# Fitting a minibinder to a basic surface on a PRD domain-containing protein

A surface rich in lysine and arginine poses a double chemical problem: these side chains end in positive charges, but carry them on long, flexible hydrocarbon stems. A binder has to accommodate both. Here such a surface lay on the helices of a bacterial PRD domain-containing protein, and the binder was a 65-residue minibinder.

Target sequence: MKAVSVVTIKKELKHRSSEELLELCLRLSKFKKENKELLTYLLFESHDETGYIETVKAEIDEQFQTINTNSYFYIKKSVRKILRNIKKYARYSLKKETEVELLLHFCTALKDFEPSIFKNITLNNIYDRQIIAIKKIVSNLHEDLQYDYNLILEELEEVSYNSKIFKL

Starting binder: NLQRIRELRAIIIILYQVIPILKRIGGDEADREIDMTYDTIDDKQDEVELLEMQERARRRNGLPN

This is the structural model for those sequences.
Amino acid sequence: MKAVSVVTIKKELKHRSSEELLELCLRLSKFKKENKELLTYLLFESHDETGYIETVKAEIDEQFQTINTNSYFYIKKSVRKILRNIKKYARYSLKKETEVELLLHFCTALKDFEPSIFKNITLNNIYDRQIIAIKKIVSNLHEDLQYDYNLILEELEEVSYNSKIFKL
Amino acid sequence: NLQRIRELRAIIIILYQVIPILKRIGGDEADREIDMTYDTIDDKQDEVELLEMQERARRRNGLPN
């Protein structure tokens, strides 16, 4: 079965009653967990973006604290799962600053992680790719935000550069 | 395990070839596809690493001389 366009959906939704729209939203929220999470953000979190960011940062910290550190194999799997969750939570928000804040927090947690992520090529590549992604987003923000974020990015890049220089 | 390792490495090569195509397309959806592609590559590389460790252990146990 083919889905119709968003334009077609919008046209049909404009003709539905408030009660019909409520039932559609409830059915969507029950269909997938991510739909319920997005609706929760839109209804209860979107007007307090700072609070949303701090809640997600606390979750990131908890997830890092529970990583099984017995081998880089387990660390890699856990870190990749954390990153997938961050990308999901960032996508619920329409604000690009939220993605920057969450990814900067992720990279900071990685650089401070023990055992060092710079001893494992997969973890080092994850770190470097996120810094590149953050730079792209920051370059499109208002100039007054770019200065502060770029200072943080320079520090994070220096850590990766120094790990490569002193290991060679 | 050796056949599976070879298949995974071939898949990884194909996935790496997708990245520059997505970069040329551009946009938020392409960027999300790039993230997913790197995540898949990393997952396949982890599976290869595991299988290689298992193969080394099997050879050690199978050739005790």

All structures and binding effects described here came from computation rather than experiment.

The binder met the target through its second helix, where every edit fell. Its acidic side chains paired with target K76, K77, R80, R84, K87, K96, R129 and K136. Throughout, residues numbered above 65 are the target's, and the others named are the binder's. Each mutant was built on and compared with the reference, the best design up to that point.

## Mutant 1: R32Y and D42E

The binder was changed by R32Y and D42E, and predicted binding was enhanced. Y32 still lay against target R91, without the like charge that R32 had brought. E42, one methylene longer than aspartate, kept the salt bridge to R129 and the packing against R80 and T122, and also reached I126. Either edit could have helped, and both entered the reference.

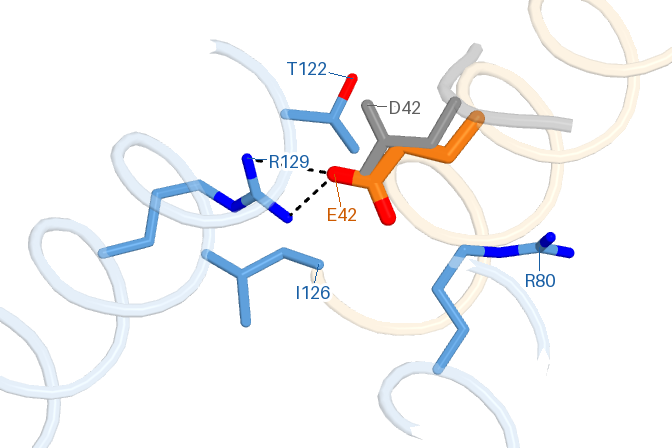
D42E beside target R80, T122, I126 and R129, with the old side chain gray, the new one orange and target residues blue. These views use one predicted model apiece and draw its polar contacts as dashes; the text goes by what most predictions agree on, which may be fewer bonds.

## Mutant 2: D39L

Given D39L, predicted binding rose sharply. D39 had formed salt bridges with target R80 and R84. Leucine gave these up and nestled against both arginines and L83, while binder Y32 and M36 gained contact with K87, and D43 paired with R84. The arginine stems and L83 apparently formed a nonpolar patch better served by hydrocarbon than by charge. L39 was carried forward.

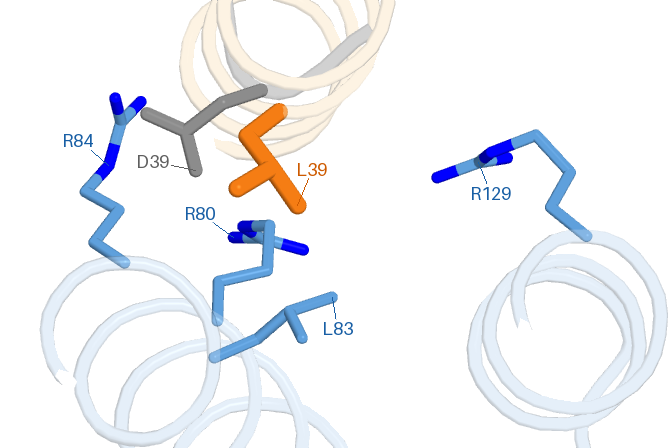
D39L among target R80, L83, R84 and R129.

## Mutant 3: E29H and D35A

Binding was modelled for E29H with D35A, which together made little difference. H29 replaced a salt bridge to target R91 with a hydrogen bond, and A35 stayed against K87 without pairing with its charge. Neither bridge seemed essential. The reference stood.

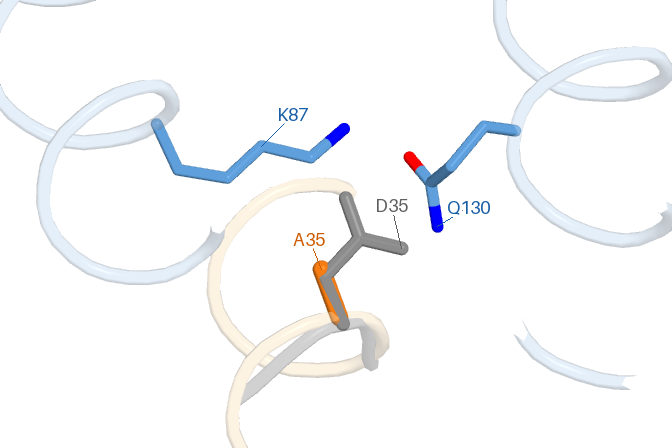
D35A near target K87 and Q130.

## Mutant 4: D35L and L39F

The D35L, L39F mutant showed a large loss of predicted affinity. L35 gave up the salt bridge to target K87, and F39 touched the same residues as leucine had. Binder Y32 and M36 lost contact with K87, and E29 with R91. The bulkier side chains may have disturbed the seating of the helix, though their effects could not be separated. Neither was kept.

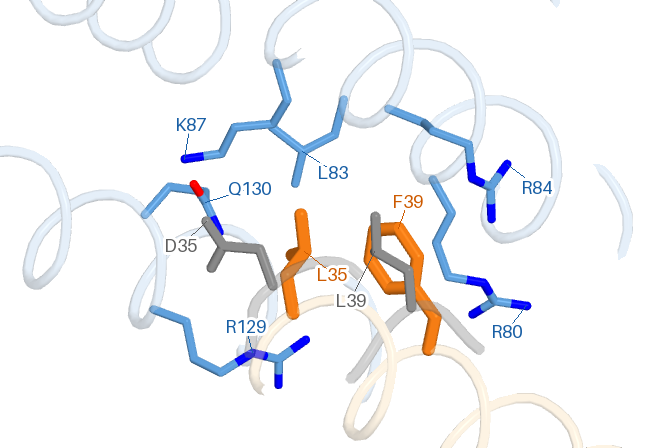
L39F and D35L facing target R80, L83, R84 and K87.

## Mutant 5: D35E and M36E

For D35E with M36E, computed affinity was improved. E35 exchanged the salt bridge to target K87 for one to R129, hydrogen-bonded to Q130 and rested against L83 as well as K87. At position 36, methionine's contact with K87 gave way to packing and a salt bridge with R84. Glutamate plausibly suited these sites by offering both a stem and a charge. The pair joined the reference.

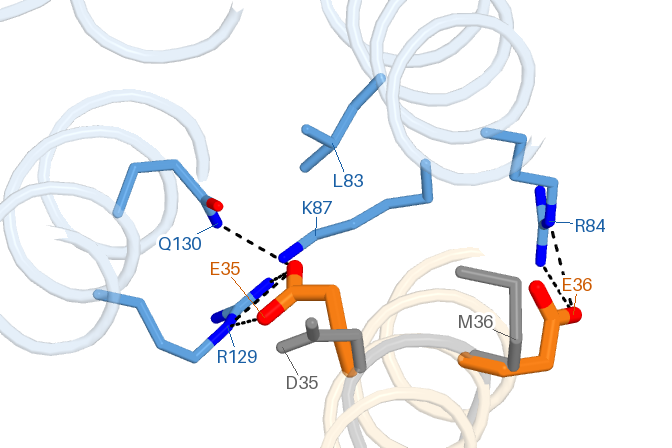
D35E and M36E with target L83, R84, K87, R129 and Q130.

## Mutant 6: L39D

The L39D mutant was predicted to bind far less strongly. Aspartate recovered its salt bridges to target R80 and R84, but both position 39 and E35 lost touch with L83. Even several added polar contacts did not compensate, which supported the idea of a nonpolar patch. L39 stayed.

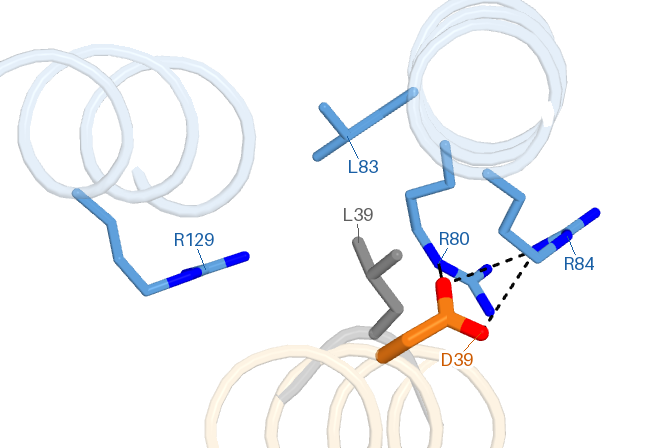
L39D beside target R80, L83, R84 and R129.

## Mutant 7: D31E and M53I

Changing the binder by D31E and M53I had essentially no net effect on predicted binding. E31 preserved the salt bridge to target K136 and added packing there, to no evident benefit. Position 53 made no lasting target contact with either side chain. The reference was unchanged.

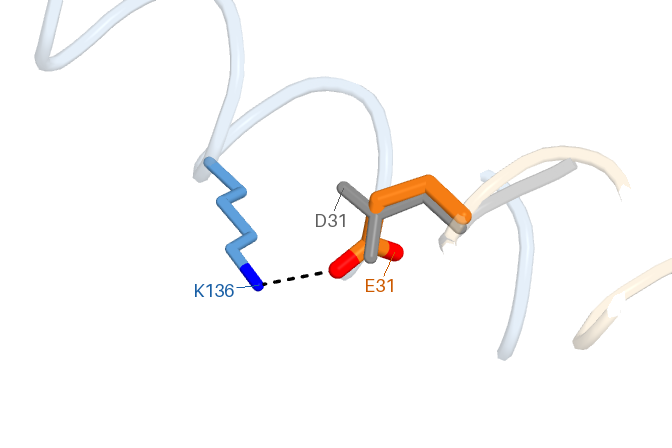
D31E next to target K136.

## Mutant 8: D31L and E36K

With D31L and E36K, modelled binding dropped. L31 touched target K136 but could not form aspartate's salt bridge, and K36 lost glutamate's hold on R84. Lost charge pairing, or a new positive charge near a basic surface, could explain the decline. Both edits were set aside.

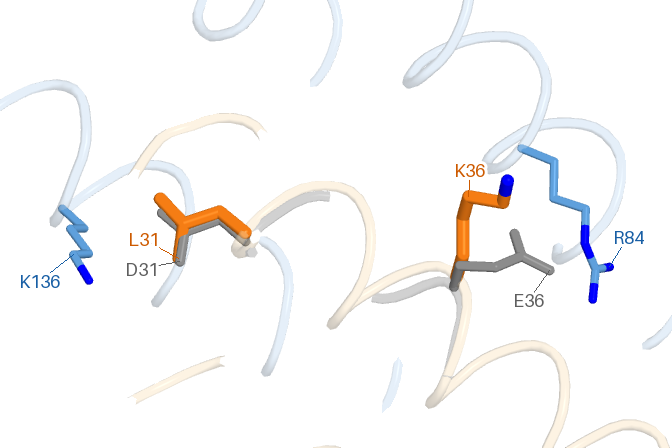
D31L and E36K with target K136 and R84.

## Mutant 9: E35Q and T40V

Binding was computed for E35Q with T40V, which hurt it greatly. Q35 retained the hydrogen bond to target Q130 but lost the R129 salt bridge and the L83 contact, and binder E36 no longer packed against R84. Position 40 only grazed R84 before and after. The contacts thus implicated the missing charge at 35, without excluding a role for T40V. The reference held.

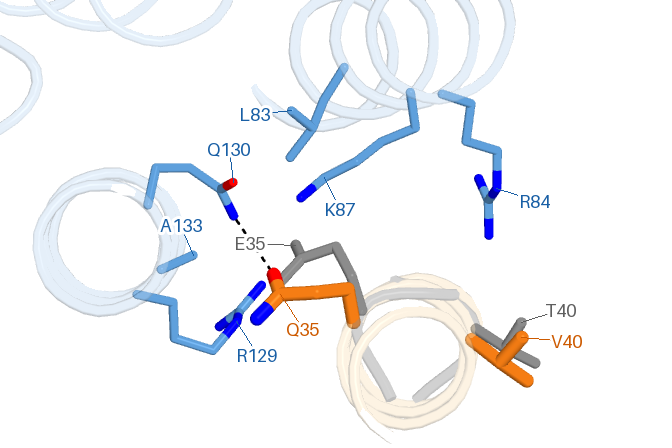
E35Q and T40V near target L83, R84, K87, R129 and Q130.

## Mutant 10: L39A

L39A led to a large predicted loss of affinity. Leucine had spanned target R80, L83 and R84, a patch that a methyl group was presumably too small to cover. The mutant could not be placed reliably on the target, so no new contacts could confirm this. Leucine was retained.

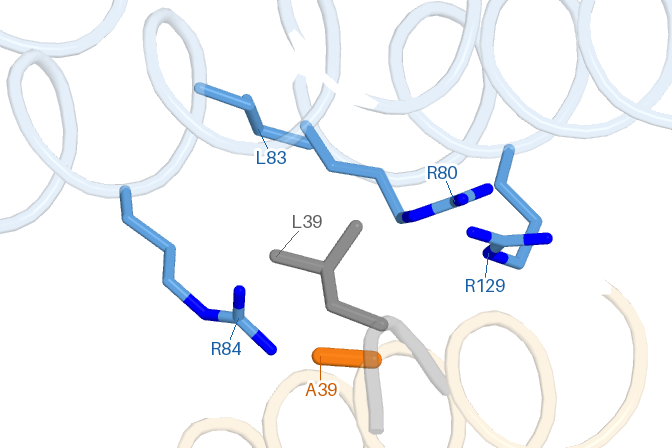
L39A shown with target R80, L83, R84 and R129.

## Mutant 11: E35W and Y38W

For E35W with Y38W, expected affinity was severely compromised. W35 lay across target L83, R84 and K87 and still bonded to Q130, but the R129 salt bridge disappeared, as did the packing of binder E36 against R84. W38 leaned on R129 as tyrosine had. Extra aromatic surface seemed a poor exchange for the charge pair, and neither edit was adopted.

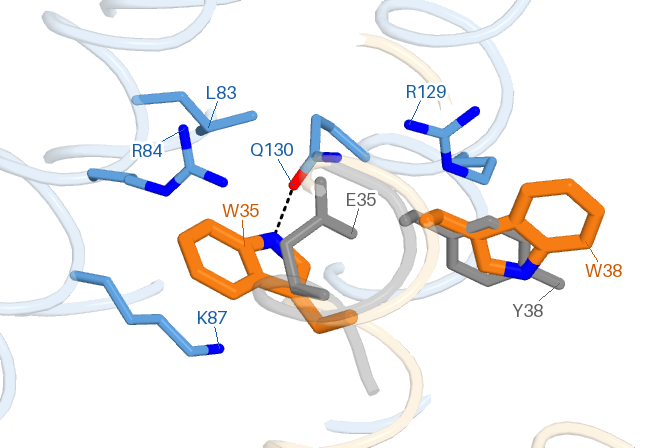
E35W and Y38W facing target L83, R84, K87, R129 and Q130.

## Mutant 12: E35D

The E35D mutant was expected to bind less strongly. The shorter acid returned to pairing with target K87 and lost L83, R129 and Q130. Because this single edit conserved charge, it pointed to reach as glutamate's advantage. E35 remained.

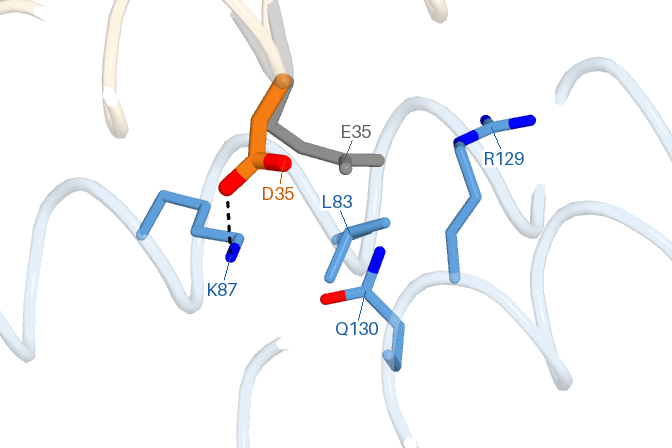
E35D among target L83, K87, R129 and Q130.

## Mutant 13: Y32R and N61Q

The binder was altered by Y32R and N61Q, with little net effect on computed binding. R32 lost tyrosine's contact with target K87 but still packed against R91 despite their like charges. Position 61 had no stable target contact in either form. This tolerance hinted that D42E had mattered more than Y32R in mutant 1. The reference was kept.

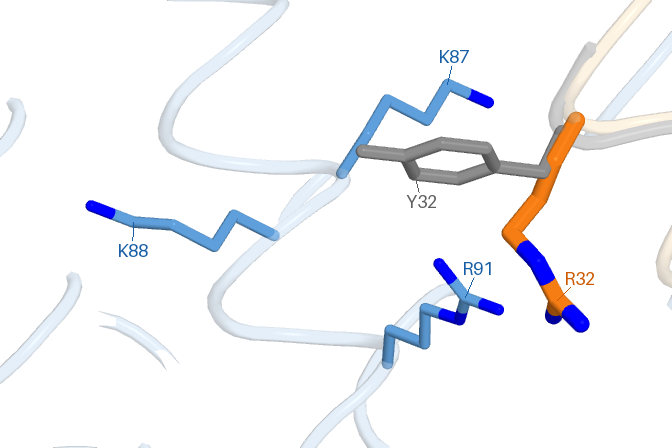
Y32R near target K87, K88 and R91.

## Mutant 14: D28W and L39E

Given D28W and L39E, predicted binding fell steeply. The edits removed the acid paired with target K96 and the leucine covering R80, L83 and R84. No dependable bound structure emerged to explain the loss, although it agreed with the poor showing of aspartate at 39. Neither edit went forward.

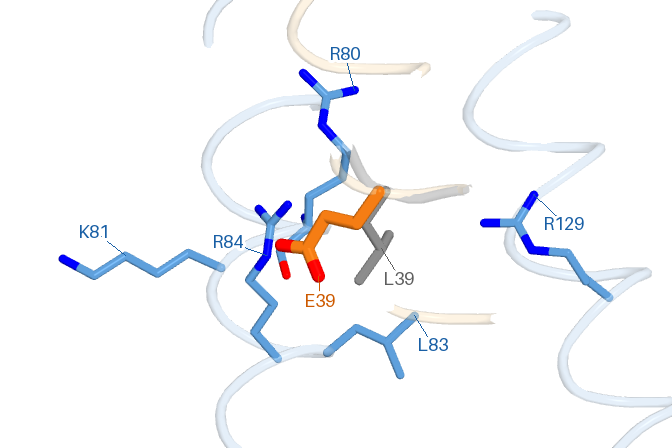
L39E, with the mutant laid onto the reference's pose, beside target R80, L83 and R84.

## Mutant 15: D46L

Binding was evaluated for D46L, which weakened it in the prediction. Leucine traded salt bridges with target K76 and R80 for packing against F73 and K77. The same substitution had been favored at 39, but here charge pairing appeared to be worth more. D46 stayed.

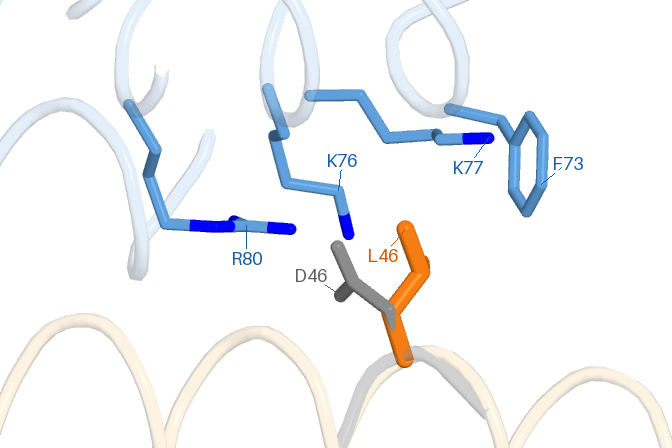
D46L with target F73, K76, K77 and R80.

## Mutant 16: E42Y

E42Y brought a large loss of modelled affinity. Tyrosine preserved the packing against target R80, T122 and I126 but not the salt bridge to R129, and binder E35 slipped off L83. Packing alone seemed insufficient at 42, and glutamate was retained.

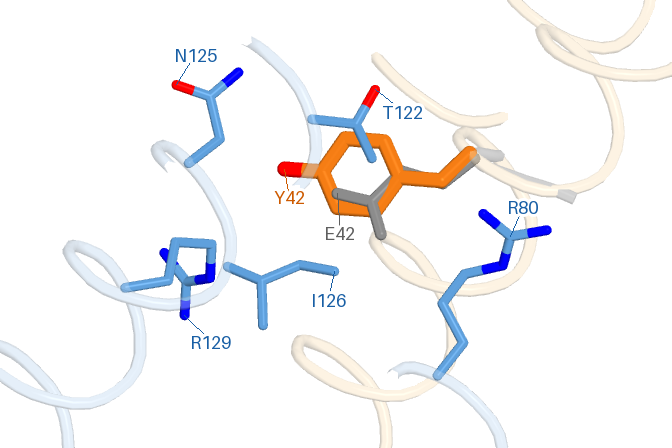
E42Y beside target R80, T122, I126 and R129.

## Mutant 17: E42D and D43H

For E42D with D43H, predicted affinity was badly compromised. D42 still paired with target R129 but fell short of I126. H43 lost the salt bridges to R80 and R84 and merely brushed R80. Both losses may have contributed, and the reference stood.

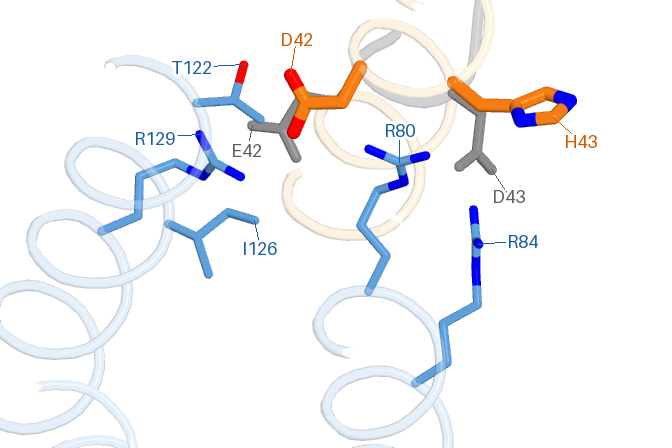
E42D and D43H with target R80, R84, T122, I126 and R129.

## The combined edits: R32Y, D35E, M36E, D39L and D42E

The best design overall was mutant 5, which carried these five edits. Its interface was modelled with confidence, and its predicted binding far surpassed that of the start.

Final binder: NLQRIRELRAIIIILYQVIPILKRIGGDEADYEIEETYLTIEDKQDEVELLEMQERARRRNGLPN

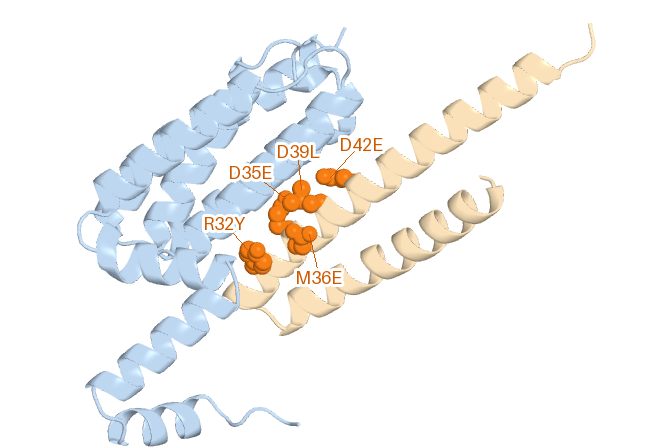
The final complex, with the target pale blue, the binder pale orange and side chains differing from the start as orange spheres.

## What this target wanted from a binder

The predictions favored an acidic helix face with a nonpolar center. At binder position 39, leucine best covered target L83 and the neighboring R80 and R84. Aspartate and alanine fared far worse, as did double mutants carrying phenylalanine or glutamate there. On either side, positions 35 and 42 favored glutamate, which paired with target R129 while reaching L83 and I126, respectively.

Around this center, the predictions favored an acid at 46 for target K76 and R80 and, on the weaker evidence of paired edits, acids at 36 for R84 and at 43 for R80 and R84. Positions 29, 32, 53 and 61 appeared tolerant of the edits tried, and 31 accepted either acid. The changes to avoid were shrinking or charging the central leucine, shortening its flanking glutamates, and trading their charge for a neutral amide or aromatic bulk.